The nanobody in this lesson covers one helix and a neighbouring strand of a dodecin domain-containing protein from Hymenobacter. The helix presents a mix of charged, polar and hydrophobic side chains, while the strand offers its backbone edge for hydrogen bonding. The binder's CDR1 and CDR2 lie against the helix, its CDR3 runs along the strand, and its framework touches the end of the helix and the loop that follows.

Target sequence: MSTIKKVIEVLASSDKSFEDALQRALTEASTTVQGIKSIYIKDQSCRVRDNKIVEYRITAKISFEVMHRWEPTHAVSPAAAEAPHPSGSATSPENGGGYSG

Starting nanobody: QVQLQESGGGLVQAGGSLRLSCAASGTTSRIIIMGWYRQAPGKEREFVATILRSGSANYADSVKGRFTISRDNAKNTVYLQMNSLKPEDTAVYYCAVLGFSKDAEMYWGQGTQVTVSS

Co-folded model of the target and the binder:
């Protein structure tokens, strides 16, 4: 019994408070995805004008469960990336060496 | 560890009113947002309304002017006053809370049935 979770990143703002910005982020996500599980507040910042805060901004990562446990046509992860390596992708150190991707 | 208990659902005639209640209990020291969602047969769950501790509320366009969300911070209870009910408001209504325990998590109630008949 496995569950696939997806994450979306949302920027939201409010002229009232960070909590209001978070409320707006939740509202927007609620129209787009089902099964919201958690919200991680990645960043918070303010825009200032004339020595007053005029905008409260958040970047939030919203996690949700996929209603279909697996959907090959739409919910496929990004192409599987090879593990990163510190060395180059050359296959041979000799002069006649090609390269590989 | 938040437990949610909805009440107030039932059968009502079109044009009527209902008031839903949802009490949050357990470890509730960091309840940020309380709200209501609904799911009609054959449809996805949709946002209805949310409210902050300050009383600031957001509503779905389909319920503005007819529904009023409120909360009692002392009782950790959220209410949904539903007026001018229509058959399309028929759904299971879910209480939802965004609360911080270890991370900010969404907690969902079991749902309460609202049926609007003509």
């Amino acid at each position: 019994m496995s569950t696939i979770k997806k994450v979306i990143e949302v920027l939201a703002s409010s002229d009232k408070s960070f909590e209001d910005a978070l409320q707006r982020a939740l509202t927007e996500a609620s129209t787009t995805v089902q099964g919201i599980k958690s919200i991680y507040i990645k960043d918070q910042s303010c825009r200032v004008r004339d020595n007053k805060i005029v905008e409260y901004r958040i970047t939030a990562k919203i996690s949700f469960e996929v209603m279909h446990r697996w959907e090959p046509t739409h919910a496929v992860s990004p192409a599987a990336a090879e593990a990163p390596h510190p060395s180059g992708s050359a296959t041979s150190p000799e002069n006649g060496g090609g390269y590989s991707g | 560890q938040v437990q949610l208990q909805e009440s107030g659902g039932g059968l009502v005639q079109a044009g009527g009113s209902l008031r839903l209640s949802c009490a949050a209990s357990g470890t509730t020291s960091r309840i940020i947002i309380m709200g209501w969602y609904r799911q009609a047969p054959g449809k996805e769950r949709e946002f209805v309304a949310t409210i902050l501790r300050s009383g600031s509320a957001n509503y779905a366009d389909s319920v503005k002017g007819r529904f009023t969300i409120s909360r009692d911070n002392a009782k950790n209870t959220v209410y949904l006053q539903m007026n001018s009910l229509k058959p399309e408001d028929t759904a299971v209504y879910y209480c939802a809370v965004l609360g911080f325990s270890k991370d900010a998590e969404m907690y969902w109630g079991q749902g309460t049935q609202v049926t609007v008949s003509s």

Residues are numbered sequentially along each chain, without an antibody numbering scheme. All structures and binding changes here are a computer model's predictions, not measurements. Every mutation is in the binder, and each mutant is compared with the parent sequence, the best design up to that point.

## Mutant 1: positions 56 and 58

Q: What does S56I+N58R, in CDR2, do to the starting design?

A: It is predicted to bind more tightly. I56 trades serine's backbone hydrogen bond with target Q23 for packing against target K16. R58 still touches Q23, as asparagine did, and adds a salt bridge to target D20 and contact with target R24, despite their like charges. Nearby, binder T50 and I51 gain contacts with the helix, while binder W108 loses its hydrogen bond to target I36. Broader coverage of the helix probably helps, though neither mutation can be credited alone. Both enter the parent sequence.

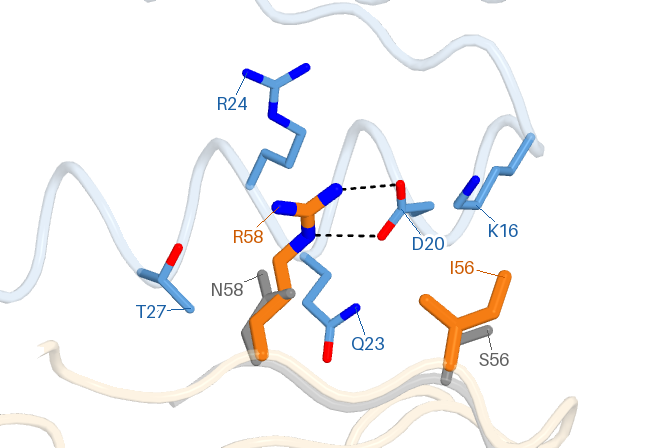
S56I+N58R near target K16, D20, Q23 and R24, with old side chains gray, new ones orange and target residues blue. Each close-up shows one of several predicted models, with close polar atoms joined by dashes; the discussion ignores those that don't recur across predictions.

## Mutant 2: positions 56 and 57

Q: How does I56W+A57H, also in CDR2, fare?

A: The model finds it far less likely to bind and cannot place it with confidence. In the parent, I56 rests on target K16 and A57 only grazes target Q23. Adjacent aromatic rings may crowd this spot, but either could be responsible. The parent stays.

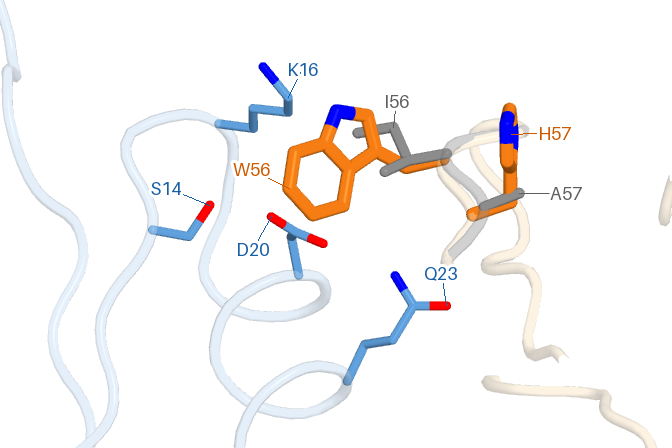
I56W+A57H laid onto the parent's pose, near target K16, D20 and Q23.

## Mutant 3: positions 32 and 98

Q: What follows from I32M+L98K, in CDR1 and CDR3?

A: A large predicted loss, with no reliable binding geometry. The parent's I32 contacts target E19 and L22, and its L98 sits against target L22 and I39. Lysine would bring a charge into that hydrophobic patch, a plausible cost, although the methionine may also matter. Neither is kept.

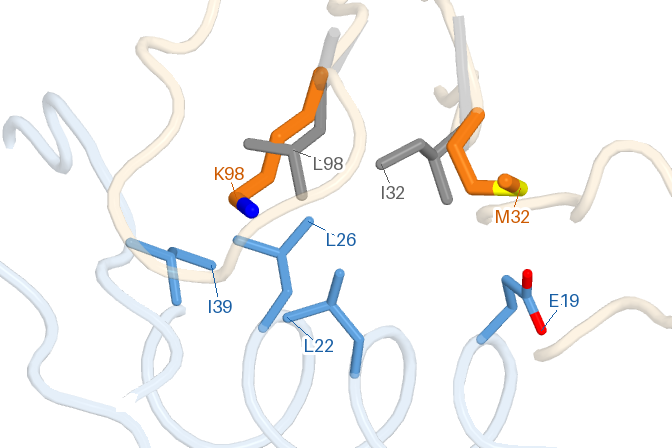
I32M+L98K laid onto the parent's pose, beside target E19, L22 and I39.

## Mutant 4: position 33

Q: What is the effect of I33H, in CDR1?

A: This mutant is predicted to bind much more weakly, and its position on the target is uncertain. I33 lies across target L22, Q23 and L26. A flat, polar histidine ring probably fits between those leucines less well than a branched hydrocarbon does. Isoleucine stays.

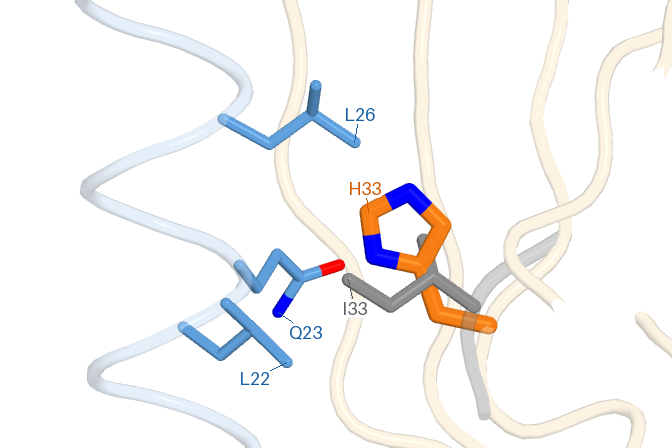
I33H laid onto the parent's pose, facing target L22, Q23 and L26.

## Mutant 5: positions 32 and 52

Q: Where does I32L+L52P, in CDR1 and CDR2, leave the design?

A: It is less likely to bind, by the model. L32 only brushes target E19 and L22, where isoleucine sat snugly. P52 keeps leucine's contacts with target E19 and Q23 but misses D20. Binder R53 and S54 gain backbone hydrogen bonds with E19, while binder I51 loses its bond to Q23 and E44 its bond to target Q34. The new bonds apparently do not make up for the losses, and the parent is retained.

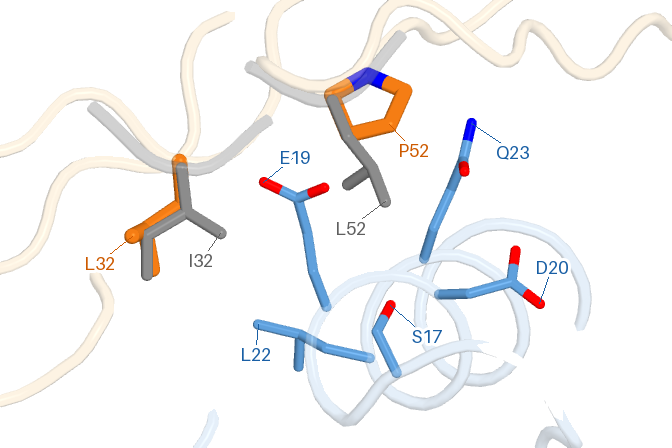
I32L+L52P against target E19, D20, L22 and Q23.

## Mutant 6: position 58

Q: What happens with R58K, in CDR2?

A: Predicted binding falls sharply, and no dependable pose emerges. R58 pairs with target D20 while lying against target Q23 and R24. Lysine keeps the positive charge, so charge alone seems insufficient. Arginine's longer reach and flat guanidinium group may be what suit this site, and it remains in place.

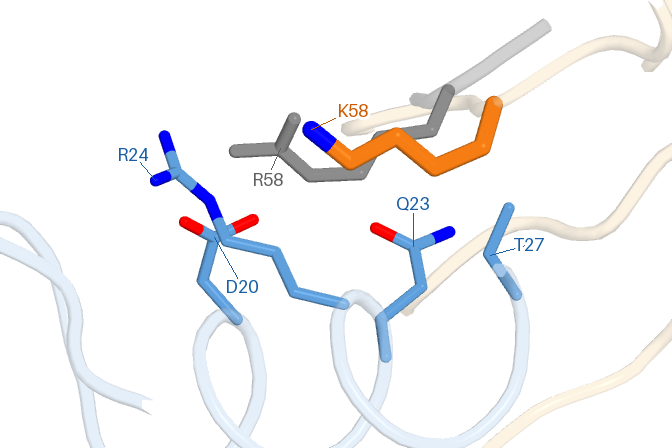
R58K near target D20, Q23 and R24.

## Mutant 7: position 56

Q: How does the model judge I56N, in CDR2?

A: It predicts much weaker binding. N56 gives up isoleucine's contact with target K16 and hydrogen-bonds to target D20 and Q23 instead. Binder T50 and I51 also lose contacts with Q23. Exposed polar groups already bond to water, so new hydrogen bonds can be worth less than the packing they replace, as seems to happen here. I56 is retained.

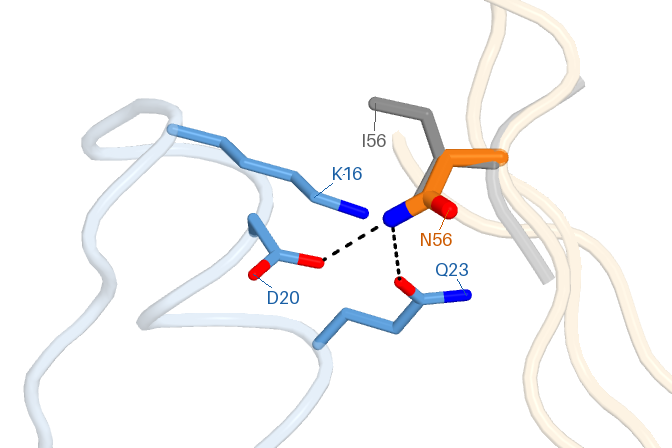
I56N beside target K16, D20 and Q23.

## Mutant 8: positions 50 and 56

Q: What comes of T50K+I56L, both in CDR2?

A: The pair is far less likely to bind, by the model, which settles on no convincing arrangement. The small T50 hydrogen-bonds to target Q23 and fits against target T27, where a long, charged lysine may lack room. Leucine could also alter the contact that I56 makes with target K16, and the two effects cannot be separated. Both are dropped.

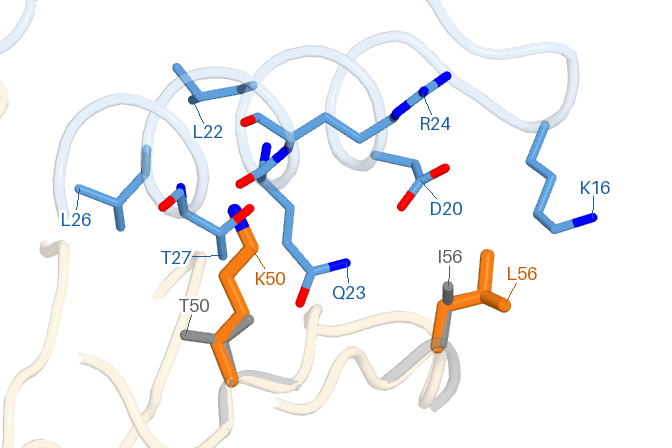
T50K+I56L laid onto the parent's pose, near target K16, Q23 and T27.

## Mutant 9: position 98

Q: What does L98R do in CDR3?

A: It brings a large predicted loss and leaves the pose in doubt. This time position 98 changes alone, so the result belongs to it. Target L22 and I39, the leucine's partners, offer nothing to balance a charge, which suggests that arginine is costly to bury here. Leucine stays.

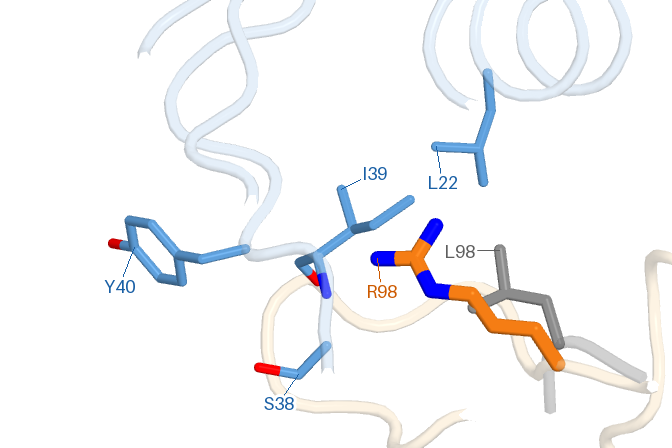
L98R laid onto the parent's pose, next to target L22 and I39.

## Mutant 10: positions 58 and 98

Q: How does R58N+L98I, in CDR2 and CDR3, compare with the parent?

A: It is predicted to bind far more weakly, without a trustworthy pose. Returning to asparagine removes the charge that pairs with target D20. Isoleucine keeps position 98 hydrophobic but branches closer to the backbone, which could change its fit against target L22 and I39. Either may contribute, and neither is carried forward.

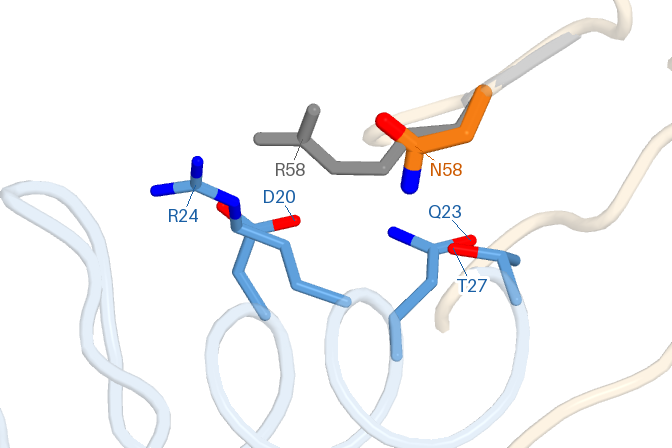
The R58N mutation laid onto the parent's pose, near target D20, Q23 and R24.

## Mutant 11: positions 32 and 98

Q: What is the outcome of I32R+L98A, in CDR1 and CDR3?

A: The computed chance of binding drops steeply, and the model is unsure where the nanobody sits. Arginine could in principle pair with target E19, but both original side chains also cover target L22. Alanine is probably too short to fill leucine's space between L22 and target I39. The parent is unchanged.

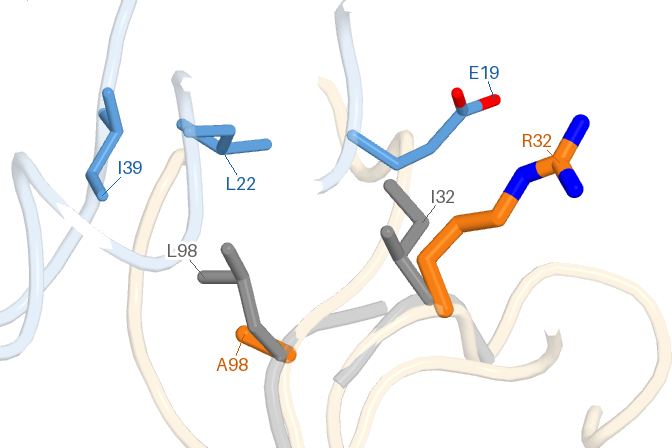
I32R+L98A laid onto the parent's pose, by target E19, L22 and I39.

## Mutant 12: positions 57 and 106

Q: What about A57Y+M106I, in CDR2 and CDR3?

A: Much weaker binding is predicted, with no well-defined complex. M106 lies against target L26, I36 and K37, and its backbone hydrogen-bonds to that of K37. A shorter, branched isoleucine might fit poorly there, or tyrosine might be too bulky for the place A57 occupies beside target Q23. Both are set aside.

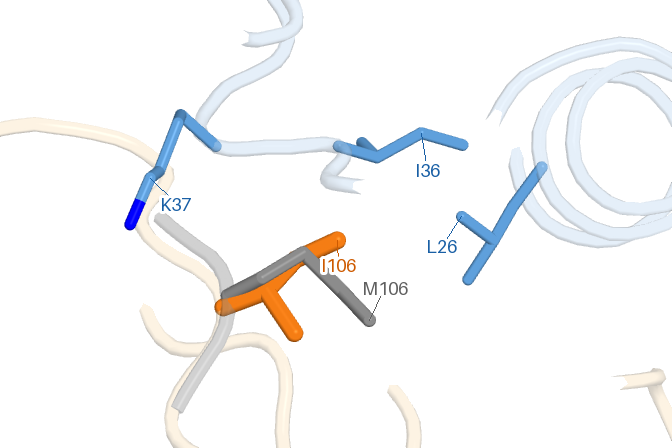
The M106I mutation laid onto the parent's pose, beside target L26, I36 and K37.

## Mutant 13: positions 32 and 98

Q: How does I32M+L98Q, in CDR1 and CDR3, turn out?

A: The model sees a large loss and again cannot position the binder reliably. Glutamine is uncharged, but it would still put a polar group against target L22 and I39. Because I32M accompanies both this mutation and the earlier L98K, its own effect beside target E19 and L22 remains unknown. The parent stands.

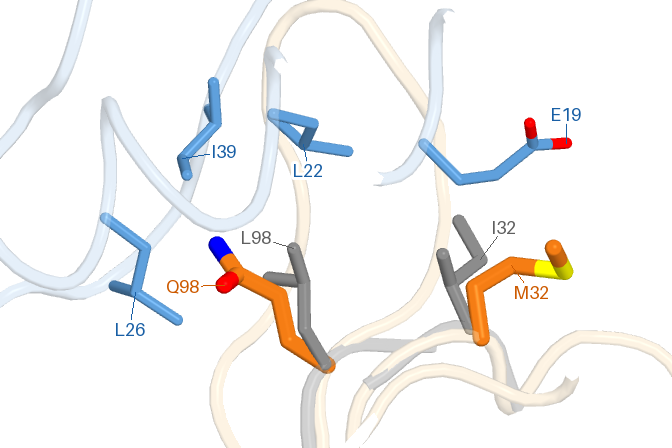
I32M+L98Q laid onto the parent's pose, near target E19, L22 and I39.

## Mutant 14: position 52

Q: What does L52Q change in CDR2?

A: It makes the design far less likely to bind, by the model. Q52 retains leucine's contacts with target E19, D20 and Q23 and adds hydrogen bonds to the last two. However, the pose shifts: binder R58 gains a bond to Q23, while I51 loses its own and I56 leaves target K16. Satisfying the new amide may pull the loop out of a better fit. L52 is kept.

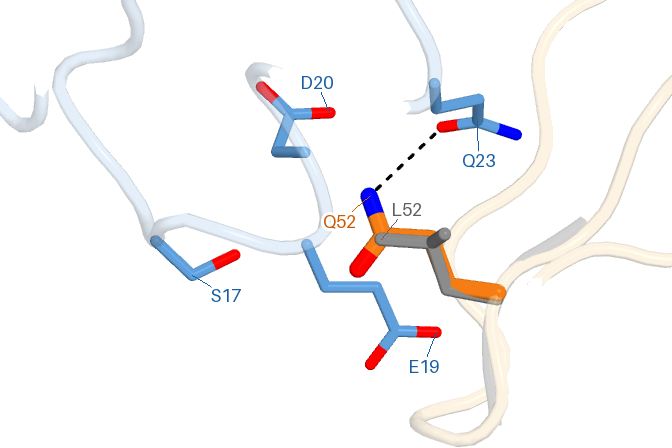
L52Q against target E19, D20 and Q23.

## Mutant 15: positions 52 and 98

Q: What results from L52I+L98V, in CDR2 and CDR3?

A: This mutant is predicted to bind more weakly. I52 touches the same target residues as leucine, but the shorter V98 keeps only target I39 and loses L22. Binder T50 and I56 gain backbone hydrogen bonds with target Q23, while T50 leaves target T27, and binder E44 and R45 lose their bonds to target Q34. The lost contacts may explain the decline, though neither mutation is tested alone. Both leucines stay.

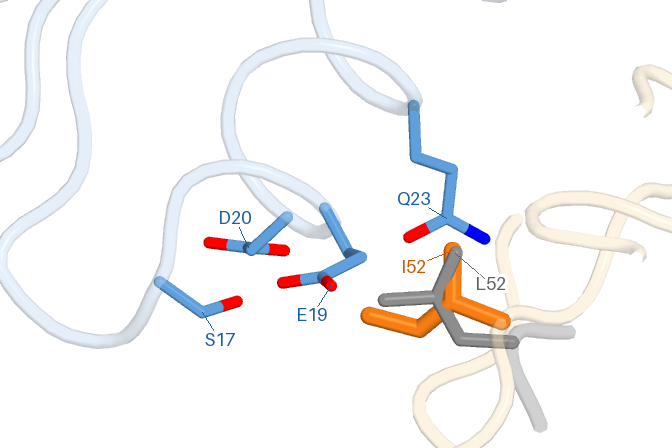
The L52I mutation beside target E19, D20 and Q23.

## Mutant 16: position 104

Q: What is the effect of A104Y, in CDR3?

A: It gives a predicted gain. In the parent, A104 contributes a backbone-to-backbone hydrogen bond with target I39. Tyrosine preserves that bond and lays its ring against target L22, I39 and I41, although binder I32 loses touch with L22. The ring probably helps by covering hydrophobic surface that alanine cannot reach. A104Y joins the parent sequence.

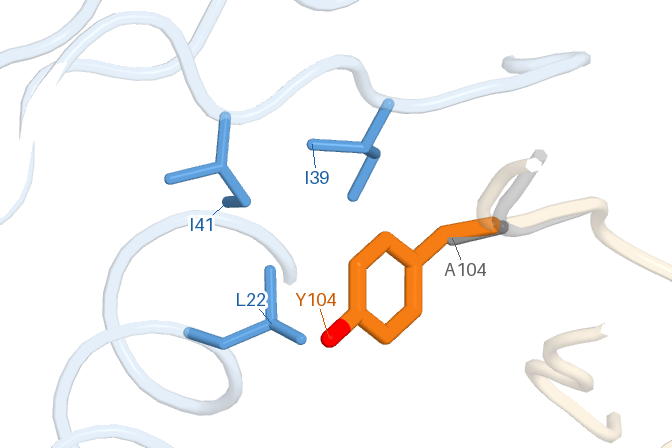
A104Y near target L22, I39 and I41, with the parent laid onto the mutant's pose.

## What the target wants

The best design overall carries S56I+N58R+A104Y. It is predicted to bind much more tightly than the starting nanobody, and the model is confident of its interface.

Final sequence: QVQLQESGGGLVQAGGSLRLSCAASGTTSRIIIMGWYRQAPGKEREFVATILRSGIARYADSVKGRFTISRDNAKNTVYLQMNSLKPEDTAVYYCAVLGFSKDYEMYWGQGTQVTVSS

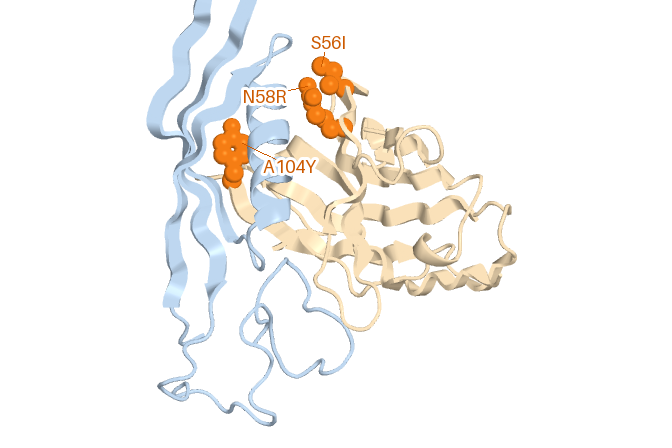
The whole final complex, with the target pale blue, the binder pale orange and the side chains that differ from the start as orange spheres.

The predictions favor hydrophobic cover where the target's helix meets its strand. Binder I33 and L98 supply aliphatic side chains around target L22, L26 and I39, and an aromatic ring at 104 extends the cover to target I41. The backbones of binder Y104 and M106 pair with the strand, while framework residues Y37, E44, R45 and F47 meet target T27, S30 and Q34.

On the polar part of the helix, the model prefers leucine at binder position 52, isoleucine at 56 against target K16, and arginine at 58 opposite target D20. Binder I32 and T50 complete the fit at target E19 and Q23, although neither is mutated alone.

The predictions argue against histidine at binder position 33, a charge at 98, lysine in place of R58, and amides at 52 or 56, even when those amides add hydrogen bonds. They favor keeping the existing packing and extending it onto nearby hydrophobic surface.